Nanobody substitutions against a Streptomyces anti-sigma factor antagonist

The binder covered a mostly helical surface on an anti-sigma factor antagonist from Streptomyces, where small and hydrophobic side chains lay among polar ones. All structures and outcomes here came from computation, and none was measured.

Target sequence: MDASDHDSEGGLSVLGVQFHRPNAYILTVRGVTGPGSSDVLDHAFTRATAVAQPVIVDLGALEFGDATLLGHLLGAYQSHRAVLVGPLSASFSRRLAVTGAASVFTVHATLTQALNGITLPPGADT

Starting nanobody: QVQLVESGGGLVQAGGSLRLSCAASGSISSYRFTGWYRQAPGKQRELVAAIFKKGNLLYADSVKGRFTLSRDNAKNTVYLQMNSLKPEDTAVYYCNVLDSSFYWGQGTQVTVSS

Here is the predicted structure of the unmutated complex.
């Protein structure tokens, strides 16, 4: 009996994990986003932003991120000060640059660095 | 396909105010977000302010407290009220929406003289 699960079509996998030391919700986005990704992304980001806590979005395994993903990232930054974990793909880095969003996000090189940033004194602003 | 028309740019002295308008051809309240970006000579385009579908707002740190974004759903228009303008606010300001893709207006020039 084969126990394989649902990575049904895609090039997209989104996993959310509640972390507790420090408290943070970690959303890991792997693969490729596109027109068929909207419901998966909507659900994942709605869950990630349901509780008032820091959100980390790990994009280190993202191969291609579209404008809809960027919209979700901007929303999570606005509501929860979401930070990103890289390395970002060259194409997604370019998307951030050409849309003017590169200056919005802090991008950490590792998940450990992002978690450490939560335990340091925050900036003075919301 | 979304069409966006910006207006309200111009020349103003430092400390002054301008109000930018962006009229959209579609229903402005249905977009994932609508916003303003700016590009100064020799610089990359940067996000200034955005309003999301749910009505929540995002401002760049450099404009917080000075700029106010609002939306008039009946007119399918967003406004950027820019107060306490500084010479470093000089740029072409672009309206932008996100639906299935990013759509951009043609831009309106804002020049702040000292």
């Amino acid at each position: 009996m084969d126990a394989s699960d649902h990575d049904s079509e895609g090039g997209l996998s989104v996993l959310g994990v509640q972390f507790h030391r420090p408290n943070a919700y970690i959303l890991t986005v792997r693969g490729v986003t596109g027109p068929g990704s909207s419901d998966v992304l909507d659900h994942a980001f709605t869950r990630a932003t349901a509780v008032a806590q820091p959100v980390i979005v790990d994009l280190g395994a993202l191969e291609f991120g579209d404008a809809t993903l960027l919209g979700h990232l901007l929303g999570a930054y606005q509501s929860h000060r979401a930070v990103l974990v890289g390395p970002l793909s060259a194409s997604f880095s370019r998307r951030l640059a050409v849309t003017g969003a590169a200056s919005v996000f802090t991008v950490h090189a590792t998940l450990t660095q992002a978690l450490n940033g939560i335990t340091l004194p925050p900036g003075a602003d919301t | 396909q979304v069409q966006l028309v910006e207006s309200g740019g111009g020349l103003v002295q430092a400390g002054g105010s301008l109000r930018l308008s962006c009229a959209a051809s579609g229903s402005i309240s249905s977009y994932r977000f609508t916003g303003w970006y700016r590009q100064a000579p020799g610089k990359q385009r940067e996000l200034v302010a955005a309003i999301f579908k749910k009505g929540n707002l995002l401002y760049a740190d450099s404009v917080k407290g000075r700029f106010t974004l609002s939306r008039d759903n009946a007119k399918n228009t967003v406004y950027l009220q820019m107060n306490s303008l500084k010479p470093e606010d000089t740029a072409v300001y672009y309206c932008n929406v996100l639906d299935s893709s990013f759509y951009w207006g043609q831009g309106t020039q804002v020049t702040v003289s000292s």

Residues are numbered sequentially along each chain, without an antibody numbering scheme. Each step made one substitution in the nanobody and was compared with the baseline, the best design up to that point.

Step 1. Phenylalanine 102 to tyrosine altered a CDR3 residue that rested against the target's Ala67, Leu70 and Thr99. The variant ranked worse and was dropped. It could not be placed reliably on the target, so any cost of burying the added hydroxyl remained a guess.

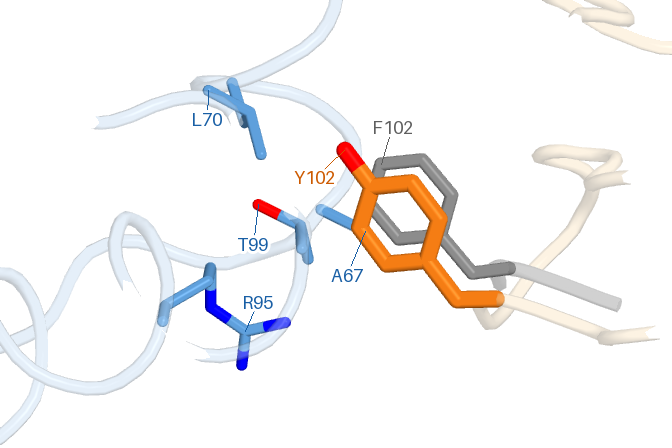
Phenylalanine 102 to tyrosine, with the old side chain in gray, the new in orange, and target Ala67, Leu70, Arg95 and Thr99 in blue. Dashes in these pictures mark polar contacts in a single prediction; some don't hold up in repeat predictions, and the text doesn't count them.

Step 2. Leucine 98 to lysine, also in CDR3, replaced a side chain that touched the target's Ala67. Predicted binding was worse. The binding position became uncertain, perhaps because a long, charged side chain was hard to accommodate against the helix.

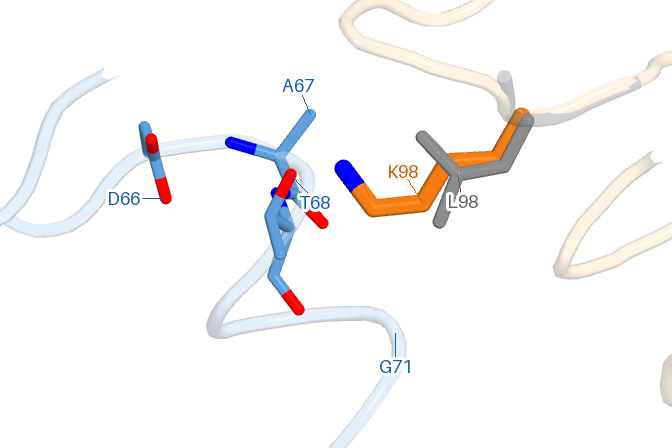
Leucine 98 to lysine, overlaid on the baseline pose near target Asp66, Ala67, Thr68 and Gly71.

Step 3. Phenylalanine 52 to tryptophan enlarged a CDR2 ring that lay on the target's Leu74, Gly75 and Gln78. The ranking was about the same, and the baseline stayed. No dependable arrangement emerged to show what the larger ring touched.

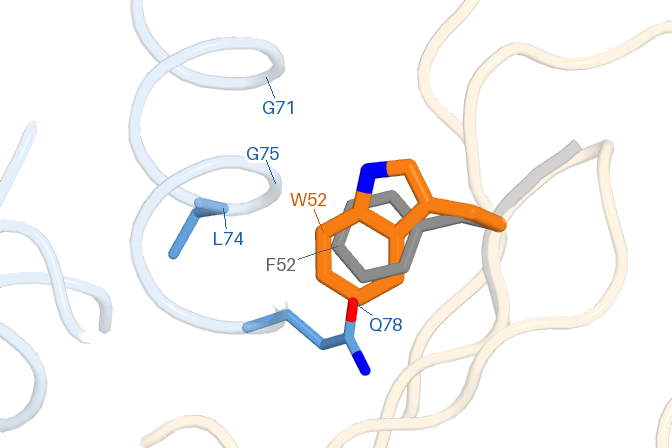
Phenylalanine 52 to tryptophan, beside target Gly71, Leu74, Gly75 and Gln78.

Step 4. Phenylalanine 52 to serine removed that same ring from the target's Leu74, Gly75 and Gln78. The modelled interaction got stronger, and this design became the baseline. Ser52 made no lasting contact, but the binder's Leu98 now reached the target's Leu70. Hydrogen bonds from binder Leu47 to target Gly100 and from binder Asn56 to target Gln78 were lost. Shedding bulk may have let the nanobody settle differently, though the contacts did not clearly explain the gain.

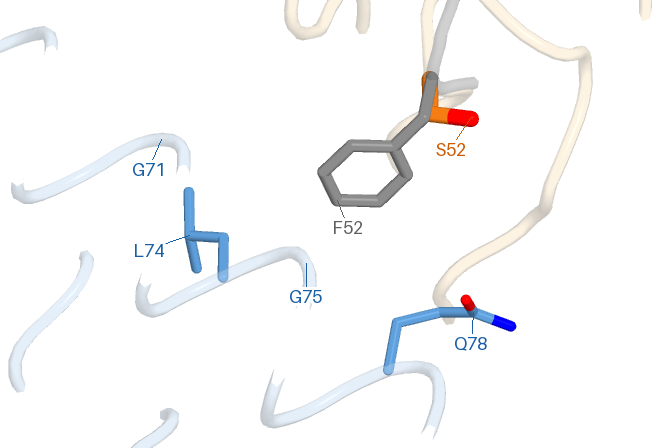
Phenylalanine 52 to serine, beside target Gly71, Leu74, Gly75 and Gln78.

Step 5. Phenylalanine 33 to isoleucine changed the CDR1 residue covering the target's Leu74 and Gly75. This design ranked far worse, with no well-defined placement. Glycine leaves a helix surface exposed, and a flat ring probably covered it better than a branched side chain could.

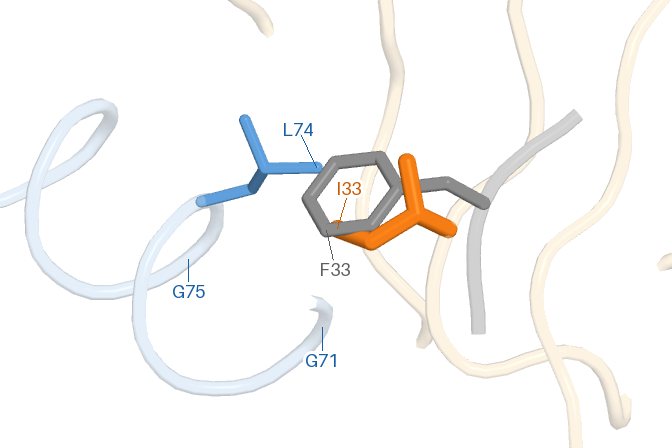
Phenylalanine 33 to isoleucine, near target Gly71, Leu74 and Gly75.

Step 6. Phenylalanine 102 to glycine deleted a side chain that, in this baseline, touched the target's Leu70 and Thr99. The variant was predicted to bind far worse, and its orientation was unresolved. Glycine presumably gave up the packing without offering anything in exchange, and it may have loosened CDR3.

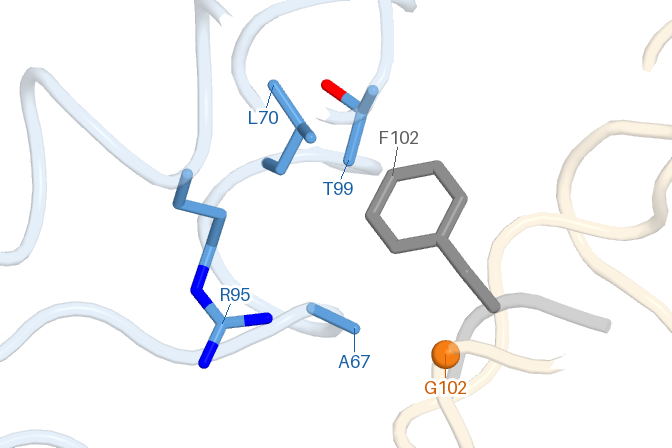
Phenylalanine 102 to glycine, overlaid on the baseline pose near target Ala67, Leu70, Arg95 and Thr99.

Step 7. Arginine 32 to lysine changed a CDR1 residue that formed a salt bridge with the target's Asp42 and leaned on its His72. The modelled interaction got much weaker, and no trustworthy complex was obtained. Lysine kept the charge, which suggested that arginine's reach or its flat, hydrogen-bonding guanidinium group mattered too.

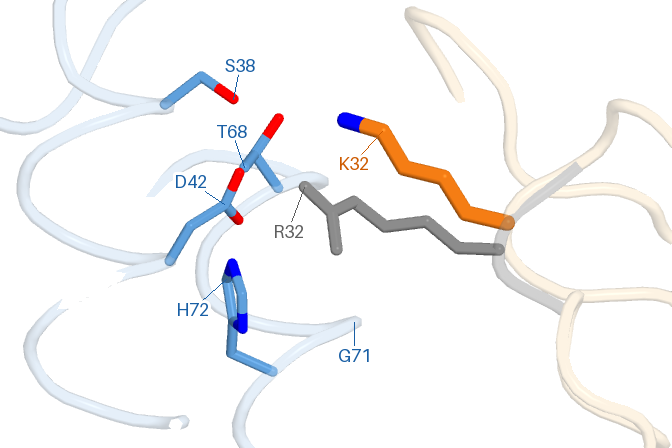
Arginine 32 to lysine, overlaid on the baseline pose near target Asp42, Gly71 and His72.

Step 8. Serine 100 to isoleucine enlarged a CDR3 residue that only grazed the target's Ala67 and Thr68. It ranked worse. Ile100 made the same marginal contacts, while binder Arg32 gained contact with target Gly71 and binder Leu47 recovered its backbone hydrogen bond to target Gly100. These gains did not explain the decline; the larger hydrophobic side chain may simply have found nowhere to bury itself.

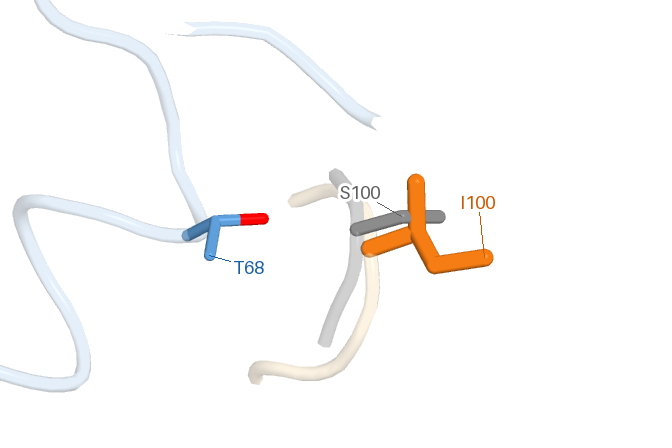
Serine 100 to isoleucine, next to target Thr68.

Step 9. Leucine 58 to histidine replaced a CDR2 side chain nestled against the target's Tyr77 and Gln78. Predicted binding was far worse. The nanobody's position was left in doubt, but a polar ring was plausibly a poor match for a site that had held an aliphatic group.

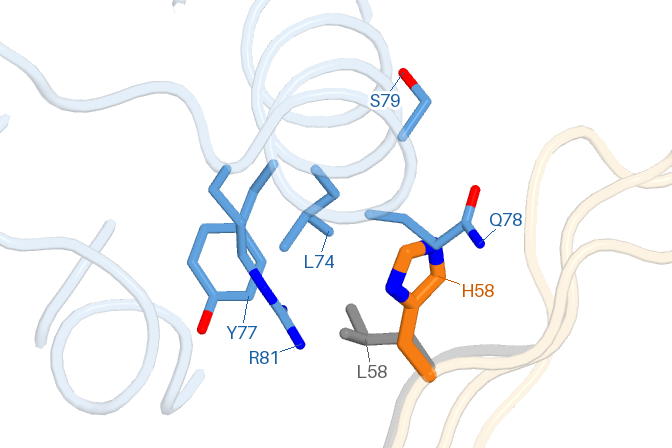
Leucine 58 to histidine, overlaid on the baseline pose near target Leu74, Tyr77, Gln78 and Arg81.

Step 10. Phenylalanine 102 to aspartate put a negative charge where the ring had met the target's Leu70 and Thr99. The design ranked far better and became the baseline, carrying Ser52 with it. Asp102 formed a salt bridge with the target's Arg95, and the binder's Arg32 gained contact with target Gly71. The charge pairing probably more than repaid the lost packing, something neither tyrosine nor glycine could have offered.

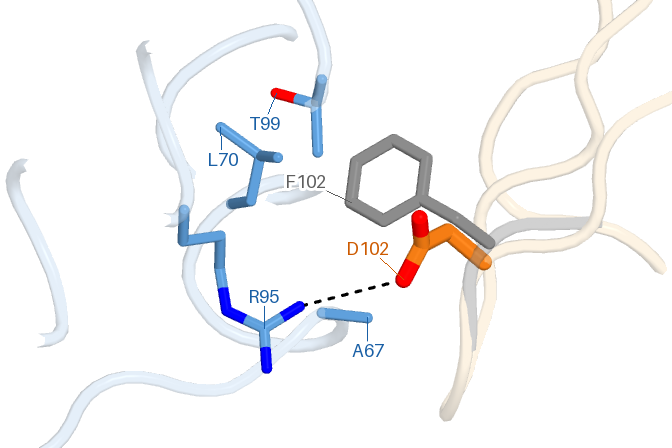
Phenylalanine 102 to aspartate, among target Ala67, Leu70, Arg95 and Thr99.

Step 11. Phenylalanine 33 to isoleucine was tried on the new baseline, where the ring still covered the target's Leu74 and Gly75. The variant was again predicted to bind far worse and had no settled position. The new salt bridge apparently could not make up for losing this ring.

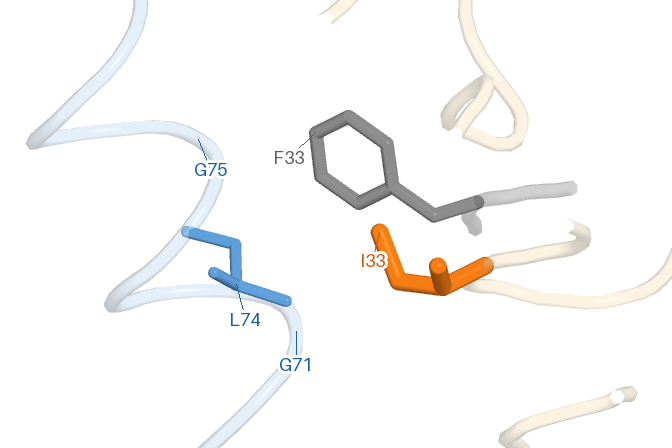
Phenylalanine 33 to isoleucine, near target Gly71, Leu74 and Gly75.

Step 12. Serine 100 to phenylalanine placed a ring where serine had brushed the target's Ala67 and Thr68. The modelled interaction became much weaker. Phe100 did find a contact, with the target's Pro35, but reaching it may have strained the loop or shifted the binder. Both large hydrophobic replacements had ranked below serine.

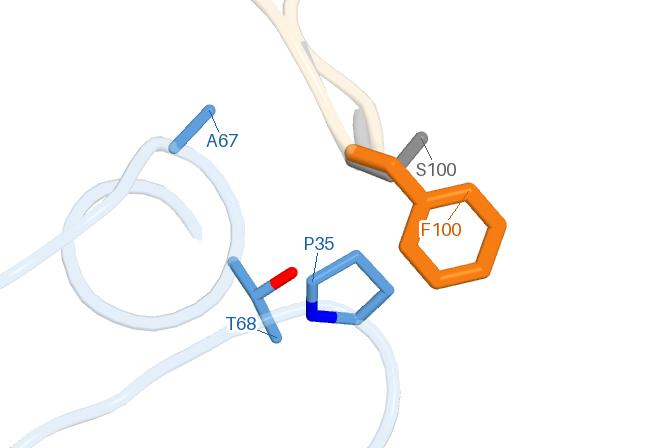
Serine 100 to phenylalanine, near target Pro35, Ala67 and Thr68.

Step 13. Aspartate 102 to tryptophan replaced the salt-bridge partner of the target's Arg95. The design ranked far worse and could not be positioned with confidence. This fitted the view that the site rewarded negative charge more than aromatic bulk.

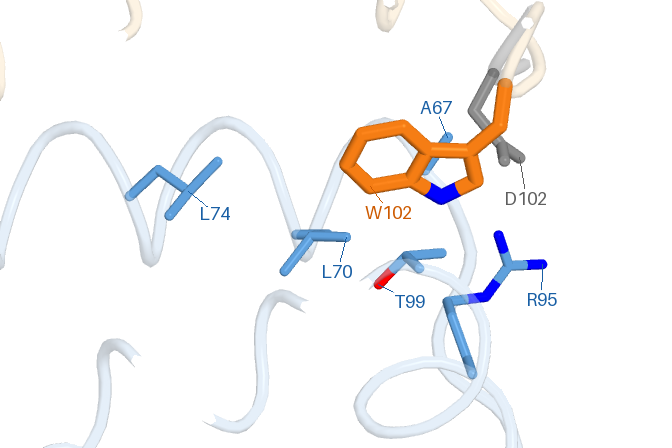
Aspartate 102 to tryptophan, overlaid on the baseline pose near target Leu70, Arg95 and Thr99.

Step 14. Leucine 57 to glutamine altered a CDR2 residue whose backbone hydrogen-bonded to the target's Gln78. Predicted binding was far worse, with no reliable binding mode. The contacts did not explain this, since glutamine has the same backbone groups; leucine may have helped to hold CDR2 in shape.

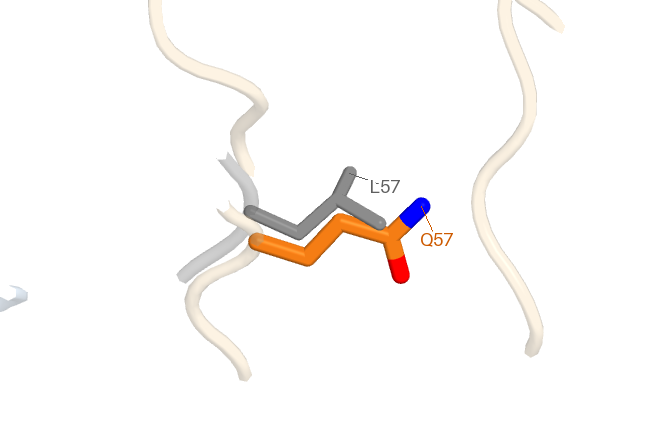
Leucine 57 to glutamine, with no target residue close enough to be drawn.

Step 15. Leucine 98 to isoleucine rearranged a side chain that by then touched the target's Ala67, Leu70 and Gly71. The variant ranked far worse, and its placement was unclear. Isoleucine is equally large but branches next to the backbone, which may have crowded this close approach to the helix.

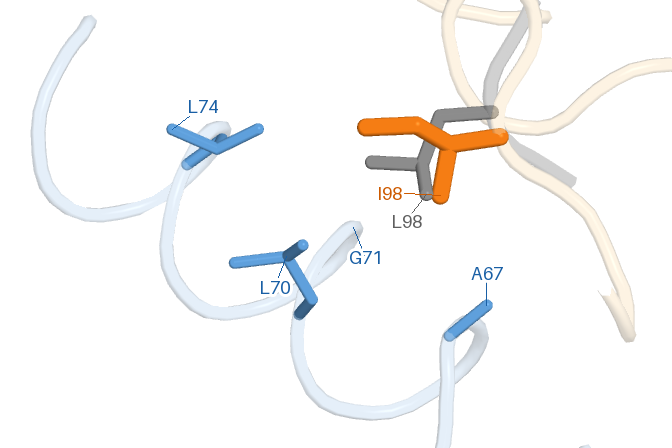
Leucine 98 to isoleucine, near target Ala67, Leu70, Gly71 and Leu74.

Step 16. Leucine 58 to tryptophan added bulk at the contact with the target's Tyr77 and Gln78. The modelled interaction weakened sharply, and no convincing complex emerged. Taken with histidine, this suggested that rings fitted the site poorly.

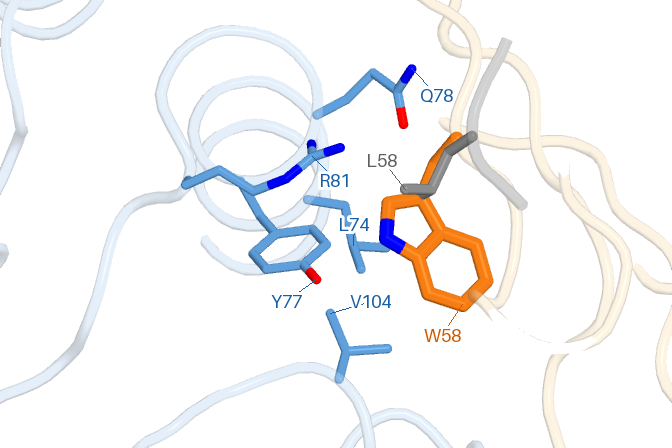
Leucine 58 to tryptophan, near target Leu74, Tyr77, Gln78 and Arg81.

Step 17. Leucine 58 to isoleucine changed the branching of the side chain against the target's Tyr77 and Gln78. Predicted binding was essentially unchanged, and leucine was retained. Ile58 kept both contacts and also touched the target's Leu74, so the site seemed to accept either aliphatic shape at this size.

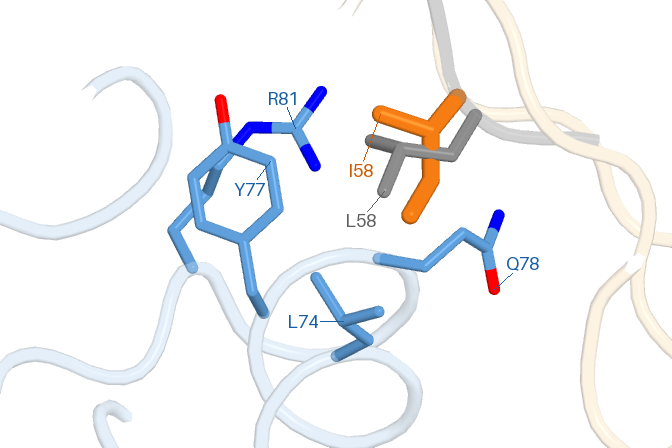
Leucine 58 to isoleucine, beside target Leu74, Tyr77, Gln78 and Arg81.

Step 18. Leucine 98 to valine shortened the side chain facing the target's Ala67, Leu70 and Gly71. It was predicted to bind far worse and lacked a clear orientation. Valine shares isoleucine's branching beside the backbone, which pointed again to a problem of shape.

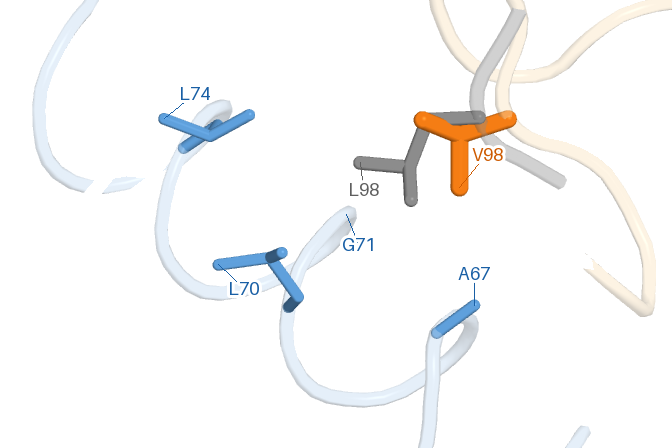
Leucine 98 to valine, overlaid on the baseline pose near target Ala67, Leu70, Gly71 and Leu74.

Step 19. Leucine 98 to asparagine put an amide in place of the hydrophobic group against the target's Ala67, Leu70 and Gly71. The design ranked better and became the baseline. Asn98 traded the packing for a hydrogen bond to the backbone of target Ala67. Asparagine branches at the same carbon as leucine, so it probably kept a suitable shape while adding a polar contact, a combination that lysine, isoleucine and valine lacked.

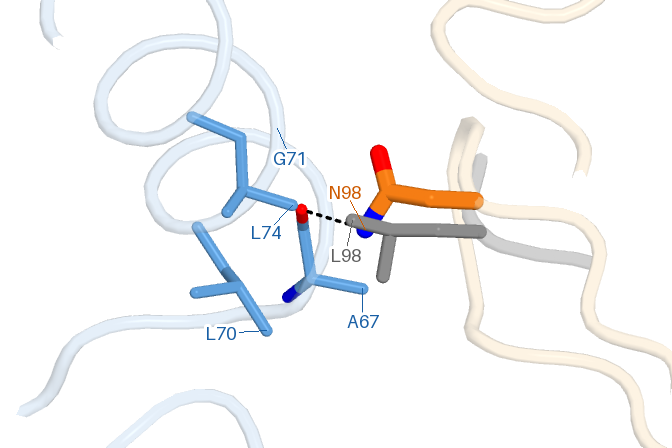
Leucine 98 to asparagine, beside target Ala67, Leu70, Gly71 and Leu74.

The best design combined Ser52, Asn98 and Asp102, and ranked far better than the starting nanobody. Its interface was predicted with moderate confidence. The salt bridge from Asp102 to target Arg95 was not among the contacts of this final model, so that explanation remained tentative.

Final nanobody: QVQLVESGGGLVQAGGSLRLSCAASGSISSYRFTGWYRQAPGKQRELVAAISKKGNLLYADSVKGRFTLSRDNAKNTVYLQMNSLKPEDTAVYYCNVNDSSDYWGQGTQVTVSS

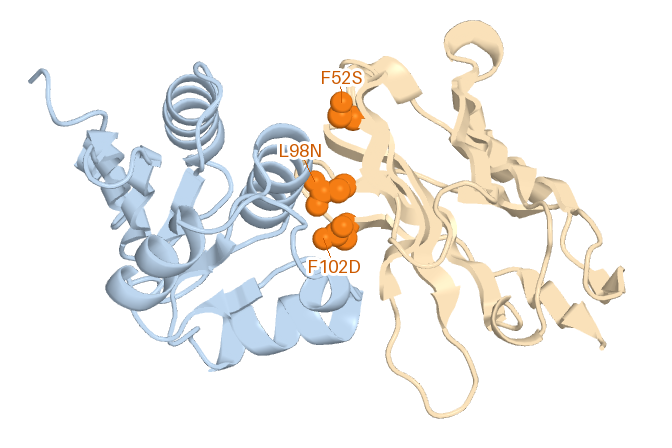
The final complex, with the target in pale blue, the binder in pale orange and the side chains that differ from the start as orange spheres.

The predictions favored a binder with Arg32 against the target's Asp42 and His72, a flat Phe33 over its Leu74 and Gly75, and leucine or isoleucine at 58 against its Tyr77 and Gln78. In CDR3 they favored asparagine at 98 for the backbone of target Ala67, a small residue at 100, and aspartate at 102 near target Arg95. In CDR2, serine was preferred at 52 and leucine at 57. The framework residues Tyr37, Arg45, Leu47 and Trp104 covered the target's Thr99, Gly100 and Val104, but were never varied.

By the same predictions, the things to avoid were rings at 58, large hydrophobic groups at 100, lysine or branching beside the backbone at 98, and glycine or aromatics at 102. Even mild-looking substitutions, such as lysine at 32 or isoleucine at 33, carried a large predicted cost.